The target is a ketopantoate reductase C-terminal domain-containing protein from Pseudomonadota, possibly just one domain of it: QAVAQTLAGAGFTALLSPDIIQEMWEKWTFIATAGGITCLMRASVGDVVAAGGVDLICDLFEECSAIARRAGYPPREPAREAFLQVLTQPGSALTASMLRDVERGDATEADHVLGDLLDRRLPEDVETPDRSVLRLAYTHLLAYAARRRREQP

The starting design is a 69-residue minibinder: MVETLELTLKNKNGKEIKAWLGLSYDEETGEVYNVFLFIEEDFEELVEQVFEAVKEKYPNVERLTVIPV

A model of the two together, with the target as the first chain:
Amino acid sequence: QAVAQTLAGAGFTALLSPDIIQEMWEKWTFIATAGGITCLMRASVGDVVAAGGVDLICDLFEECSAIARRAGYPPREPAREAFLQVLTQPGSALTASMLRDVERGDATEADHVLGDLLDRRLPEDVETPDRSVLRLAYTHLLAYAARRRREQP
Amino acid sequence: MVETLELTLKNKNGKEIKAWLGLSYDEETGEVYNVFLFIEEDFEELVEQVFEAVKEKYPNVERLTVIPV
């Protein structure tokens, strides 16, 4: 019975619109910010805020958003406002899945979430002095991966 | 303008999990026109239930954008 294959194929292809790509970029910006900052700080959003890290969260979000903007998909204002409010909420228990992976000693999606995003950044965006929170967050996860590989049998 | 709400949800096994709603509203009309749900991927089966509750409270909302955490 192959009826389902015919319907899914045709309809599925027709649904890939610019709005879907826009939403994917917005989700990527959020995931990279939440994953980057909570992994770098080994802390929930609320604990990063309590430690005085709101400006670091905002800097990381802007770095990710600037890359999305250059790709043609700047986060739309409702998404930007909601994401920043969630990512800077005092007392929030929010942690990214990558932080939970790190705390279990598991492999992470760092290359796909942060690495691919950073690879899209243009060379003029890395002029000195370079205080890229995105680069720091990715480098931290690469160091974690190197340690993990060395310590596994 | 955005307002955030923290939710405590139960999965099929009775485990409580946290999720967050981001509600975008028009400052001039007060109507909610976007809703974001921040929820762990492992619990995406709860999204439809949240959407039905959101539509009951905010009938003009046509979609819910899910953001994995």

The binder lays its strands against the target's helices and loops. Its F36, F38 and I67 gather around target F83, while F38, I67 and V69 meet target F30. Binder V2 and T4 lie along the helix bearing Q85, W20 rests on target A93 and L94, and R63 pairs with target E23.

All structures and effects here come from a model's assessment of the interface, not from measurement. Each round mutates the template, the best design so far. Mutated positions are always the binder's, and the residues they touch are the target's.

## Round 1

Q: L7 has no steady contact, and T65 grazes K27. Would dropping L7M with T65R from the panel mean missing a better binder?

A: Yes, keep it; predicted binding is better, and this becomes the template. R65 forms salt bridges with E23 and E26, despite the like charge of target R76 nearby. M7 makes no steady contact, so charge pairing is the likelier cause, though not isolated.

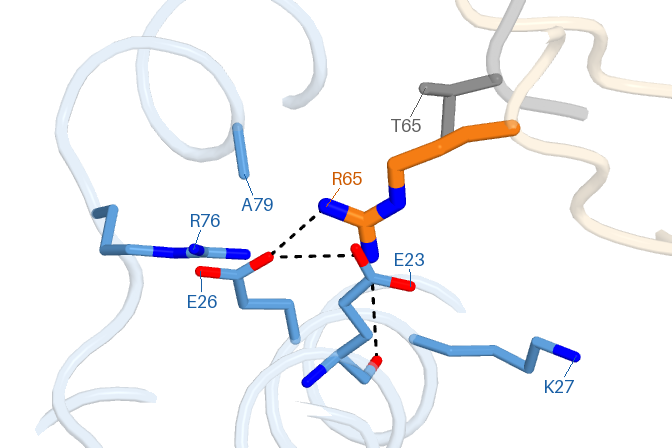
T65R near target E23, E26 and R76, with the old side chain gray, the new one orange and target residues blue. In every panel, a dashed line is a polar contact in that particular model; the text goes by what most predictions agree on, which may be fewer bonds.

## Round 2

Q: E62 brushes A14, and I67 sits against F30 and F83. After E62T and I67P, does the binder bind more or less avidly?

A: Far less avidly, the model suggests, with no reliable placement. Proline lacks a backbone NH and may disrupt the fourth strand.

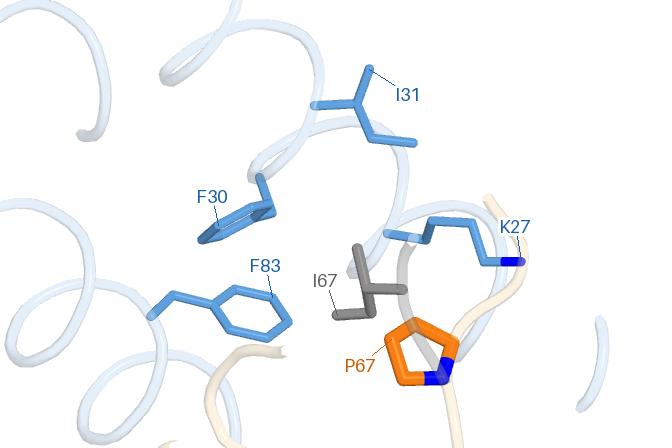
I67P, laid onto the template's pose, near target F30 and F83.

## Round 3

Q: F36 contacts A79, A82 and F83. V69 touches F30 and makes backbone hydrogen bonds with S97 and R100. Is binding enhanced by F36Y with V69H?

A: No, predicted binding is greatly diminished, and the pose is uncertain. Both add polar groups beside nonpolar surfaces, which may be costly.

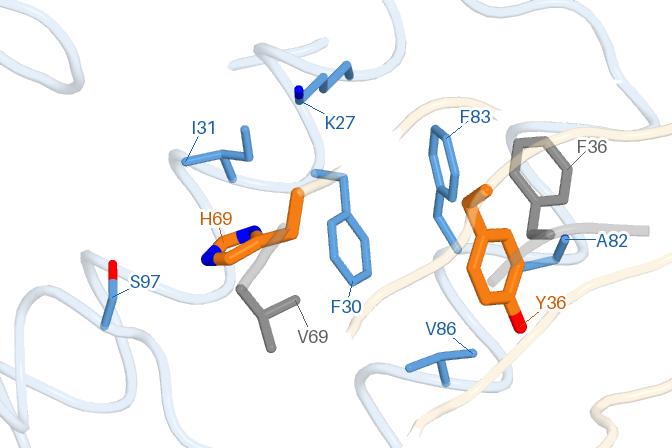
F36Y and V69H near target F30, A82 and F83.

## Round 4

Q: Loop residue E40 skims R100, and I67 meets F30 and F83. Would skipping E40L with I67M mean missing a better binder?

A: No, drop it; predicted binding declines sharply. L40 makes a backbone hydrogen bond to R100 and M67 adds K27, but the pose shifts and V69 loses its bond to S97. Flexible methionine may seat the strand differently.

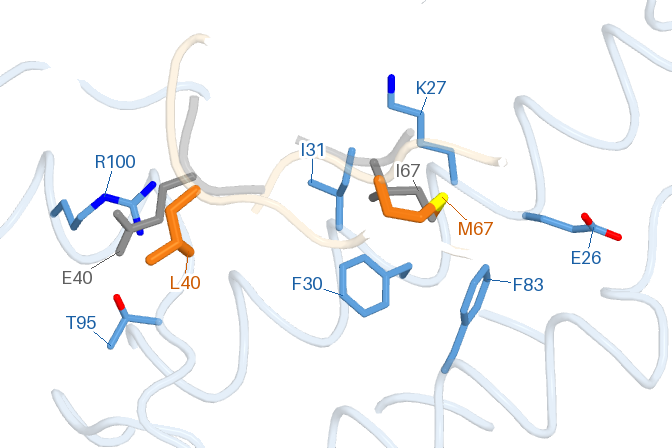
I67M and E40L near target K27, F30, F83 and R100.

## Round 5

Q: F38 nestles against F30, F83 and V86, while R65 pairs with E23 and E26. Do F38P and R65K make binding more or less avid?

A: Much less avid, by prediction, with no dependable pose. Lysine keeps the charge, so replacing a central ring with strand-breaking proline is the likelier problem.

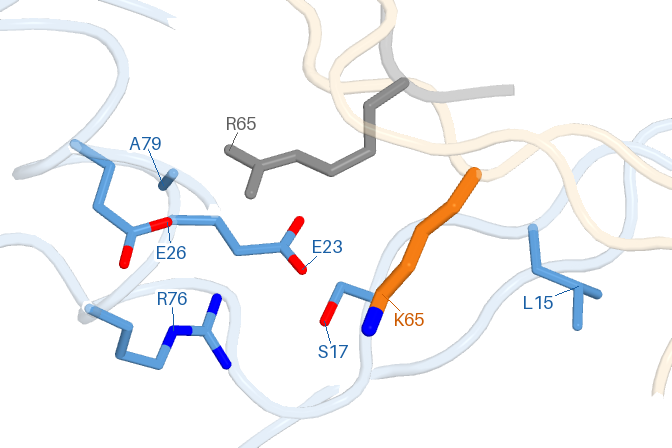
R65K near target E23, E26 and R76.

## Round 6

Q: R63 forms a salt bridge with E23, and I67 contacts F30 and F83. Do R63F and I67T enhance binding?

A: No, modelled binding is diminished. F63 has no steady partner, and the smaller, polar T67 trades both rings for I31. Either loss could matter.

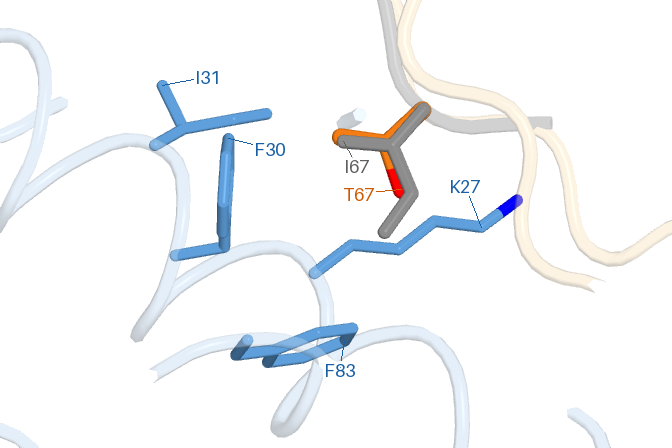
I67T near target F30, I31 and F83.

## Round 7

Q: V2 lies against E81, A82 and Q85, and V66 grazes K27. Would dropping V2K with V66I forfeit a better binder?

A: No; predicted binding falls steeply. K2 only brushes Q85, I66 has no steady contact, and R65 loses its E23 salt bridge. Compact valine probably fits this helix face better than lysine.

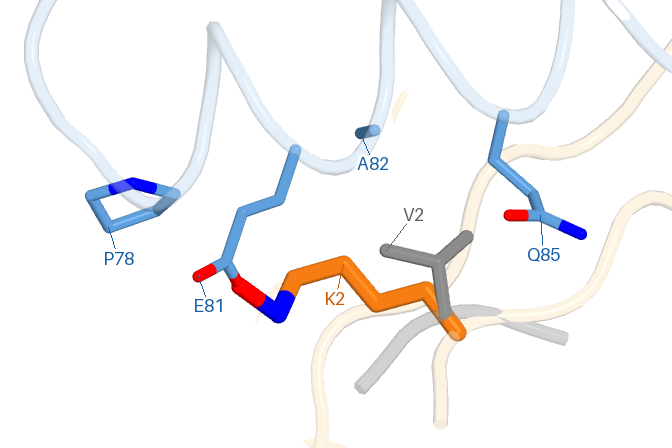
V2K near target E81, A82 and Q85.

## Round 8

Q: E6 skims the G91–A93 loop, and helical K55 has no steady contact. After E6N and K55M, is binding more or less avid?

A: Less avid, the model suggests. N6 hydrogen-bonds to Q89, but T4 loses its own bond there and R65 its E23 salt bridge. The new bond may merely replace an old one.

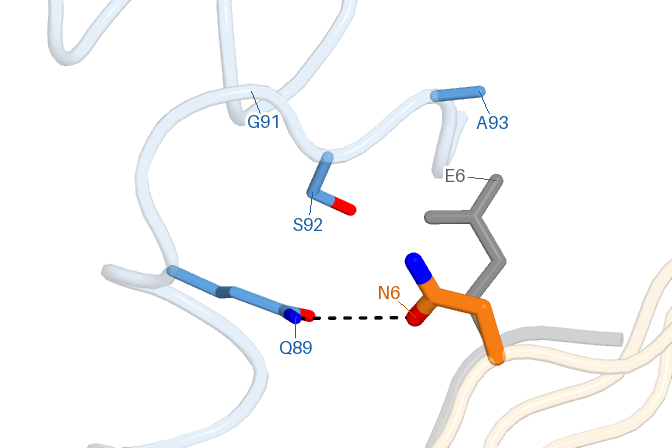
E6N near target Q89, G91, S92 and A93.

## Round 9

Q: F36 and F38 flank F83, on the A82 and F30 sides respectively. Is binding enhanced by F36D with F38L?

A: No, predicted binding is greatly diminished, with no trustworthy pose. Removing both rings and adding a charge probably spoils the nonpolar fit.

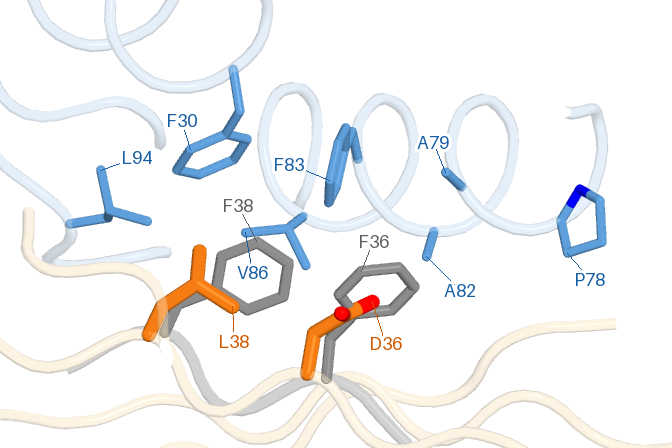
F38L and F36D near target F30, A82, F83 and V86.

## Round 10

Q: F38 covers F30, F83 and V86, and R65 engages E23 and E26. Would omitting F38S with R65S mean missing a better binder?

A: No, drop it; predicted binding declines severely, and the model finds no settled placement. Small serines presumably replace neither the ring's packing nor the charge pairing.

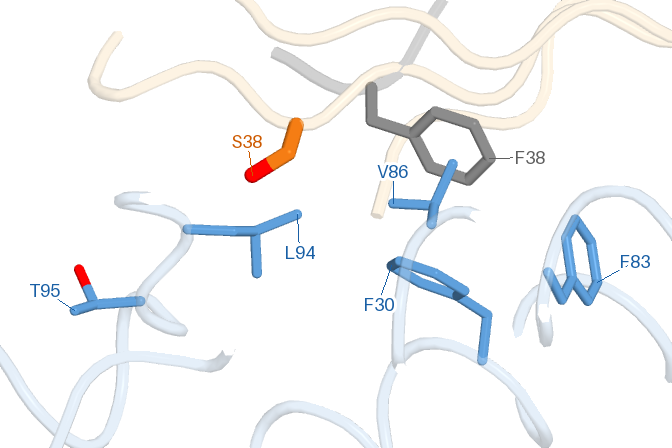
F38S, laid onto the template's pose, near target F30, F83 and V86.

## Round 11

Q: R65 pairs with E23 and E26, while P68 brushes K27 and I31. Do R65Y and P68I make binding more or less avid?

A: Apparently neither; predicted binding looks unchanged, and the template stays. Y65 rests against E23, K27 and F83 and hydrogen-bonds to E26, perhaps offsetting the lost salt bridges. I68 only grazes I31.

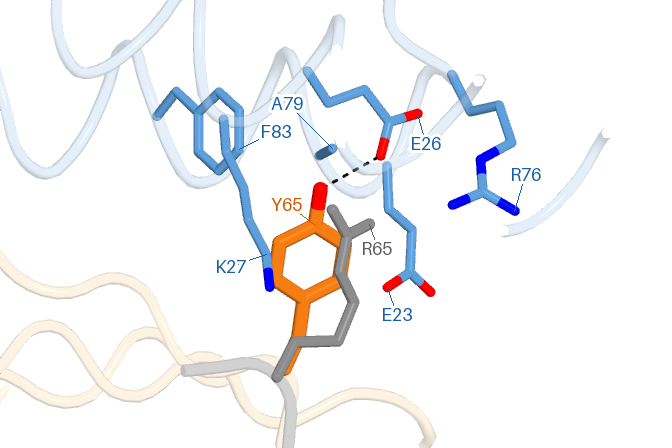
R65Y near target E23, E26, K27 and F83.

## Round 12

Q: R63 pairs with E23, and V69 touches F30, S97 and R100. Do R63L and V69Y enhance binding?

A: No, modelled binding is much diminished. Both R63's and R65's salt bridges to E23 disappear. Y69 keeps the S97 bond but exchanges F30 and R100 for L94, suggesting it is too bulky for valine's place.

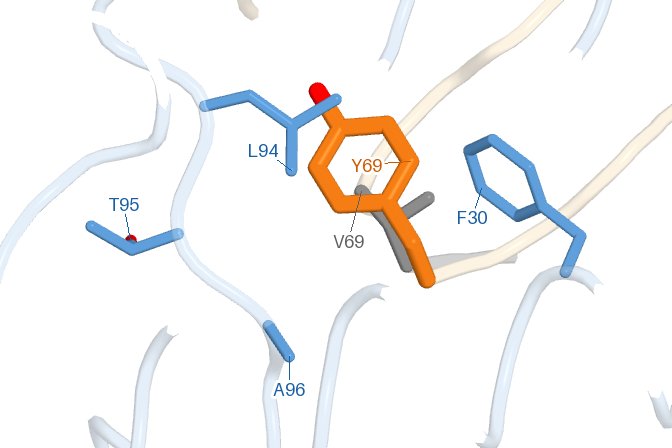
V69Y near target F30 and L94.

## Round 13

Q: Neither G22, on the second strand, nor helical E56 has a steady contact. Would dropping G22S with E56K mean missing a better binder?

A: Yes, keep it; predicted binding is better, making this the template. S22 lightly touches A82 and V86, while K56 has no steady contact. T4 now hydrogen-bonds to Q85 and E6 to A93's backbone, though R65 loses its E23 salt bridge. Serine may steady the strand, but the contacts do not establish the cause.

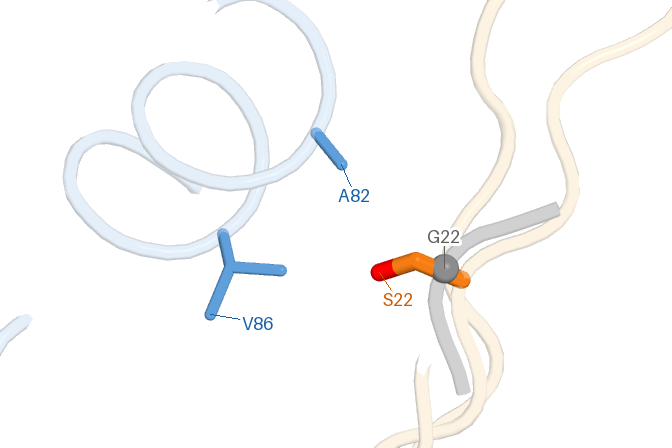
G22S near target A82 and V86.

## Round 14

Q: E6 bonds to A93's backbone, and F38 meets F30, F83 and V86. After E6I and F38M, is binding more or less avid?

A: Far less avid, by prediction, with no reliable pose. Isoleucine's side chain cannot hydrogen-bond, and methionine may be a poor substitute for a flat ring.

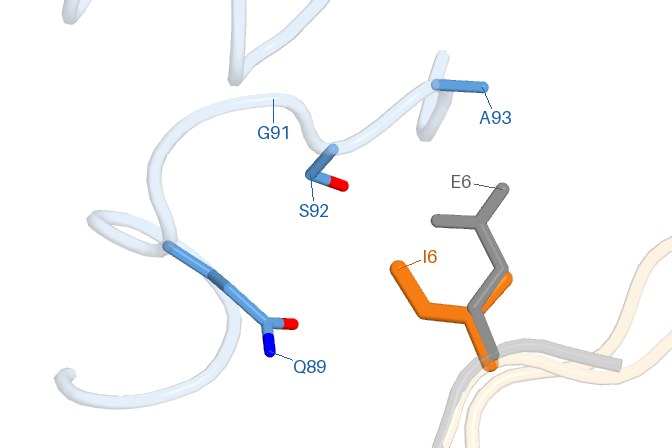
E6I, laid onto the template's pose, near target S92 and A93.

## Round 15

Q: E3 brushes Q85, and F36 contacts A79, A82 and F83. Is binding enhanced by E3Y with F36W?

A: No, predicted binding is diminished. Y3 still only brushes Q85, while W36 trades A82 for K27. The larger ring may crowd R65, which loses its E26 salt bridge.

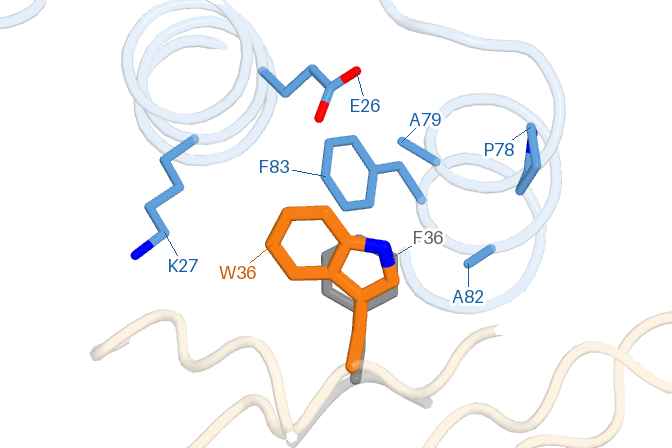
F36W near target K27, A79, A82 and F83.

## Round 16

Q: T4 touches V86 and hydrogen-bonds to Q85 and Q89, while K18 skims A93. Would skipping T4I with K18Q forfeit a better binder?

A: No, predicted binding is about the same, and the template stays. Q18 has no steady contact. I4, branched like threonine, lies against Q85, V86 and Q89, so packing may compensate for the lost bonds.

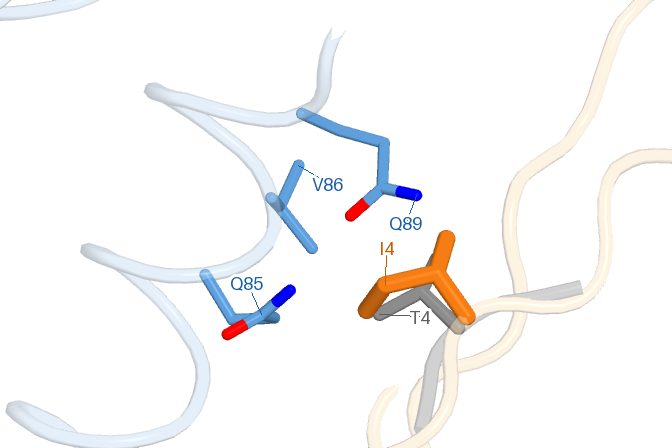
T4I near target Q85, V86 and Q89.

## Round 17

Q: F36 and F38 together cover F30, A79, A82, F83 and V86. Do F36L and F38E make binding more or less avid?

A: Much less avid, the model suggests, with no credible placement. Burying glutamate in this greasy patch is probably costly, and leucine offers less surface than phenylalanine.

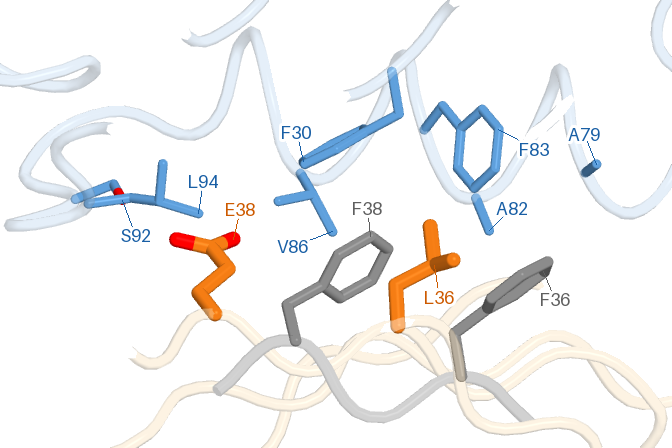
F36L and F38E, laid onto the template's pose, near target F30, A82 and F83.

## Round 18

Q: F38 contacts F30, F83 and V86, and R63 pairs with E23. Do F38S and R63S enhance binding?

A: No, predicted binding is greatly diminished. S38 reaches only F30, and S63 has no steady contact. Lost nonpolar packing probably matters, alongside the missing salt bridge.

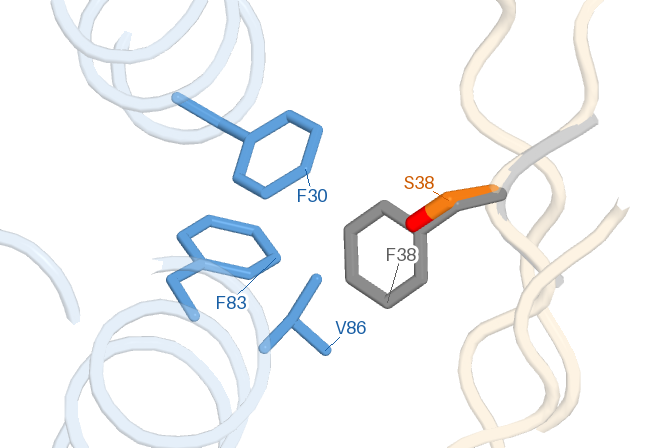
F38S near target F30, F83 and V86.

## Round 19

Q: I67 meets F30, I31 and F83, and V69 touches F30, S97 and R100. Would dropping I67L with V69E mean missing a better binder?

A: No, drop it; predicted binding declines sharply, leaving no dependable pose. Leucine branches differently and glutamate brings charge beside F30, so either could upset the fit.

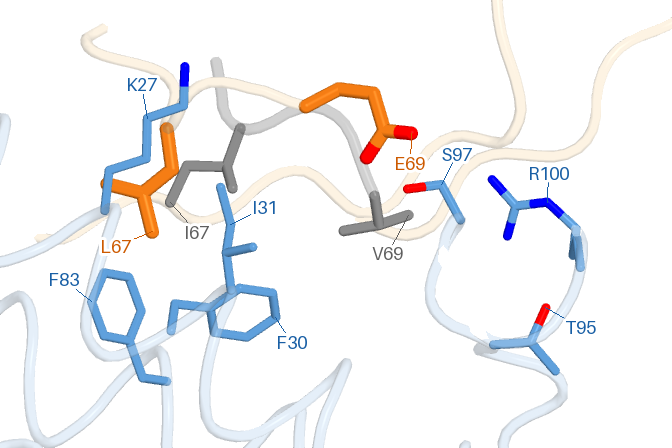
I67L and V69E, laid onto the template's pose, near target F30, I31, F83 and R100.

## What the predictions favor

The best design comes from round 13 and carries L7M, G22S, E56K and T65R: MVETLEMTLKNKNGKEIKAWLSLSYDEETGEVYNVFLFIEEDFEELVEQVFEAVKKKYPNVERLRVIPV

Its interface is confidently modelled, and its predicted binding is far better than the start's.

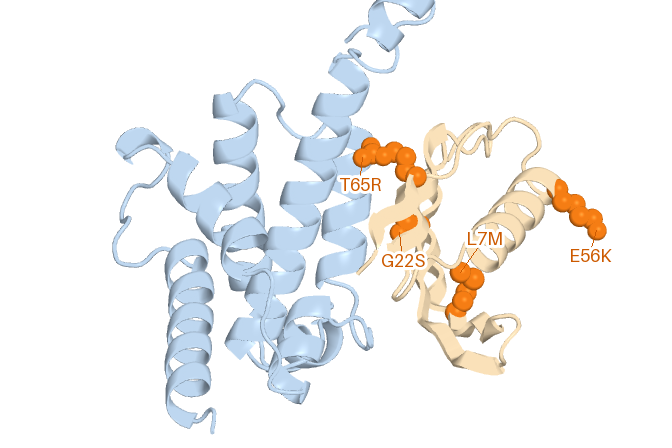
The final complex, with the target pale blue, the binder pale orange and side chains that differ from the start as orange spheres.

Because mutations came in pairs, single-position preferences are inferences. The predictions favor covering the target's nonpolar patch around F30, A82, F83 and V86 with phenylalanines at binder positions 36 and 38, isoleucine at 67 and valine at 69, whose backbone also bonds to target S97 and R100. Every variant altering these fared worse, even with conservative replacements.

Beside target E23 and E26, they favor arginines at binder positions 63 and 65, although tyrosine at 65 appears tolerated. Along the target's E81–A93 stretch, they favor valine at 2, threonine or isoleucine at 4, glutamate at 6 and possibly serine at 22. Binder W20 also contacts this edge but is untested. The changes to avoid are prolines within the contacting strands, polar or charged groups on the nonpolar patch, and resizing the side chains that cover it.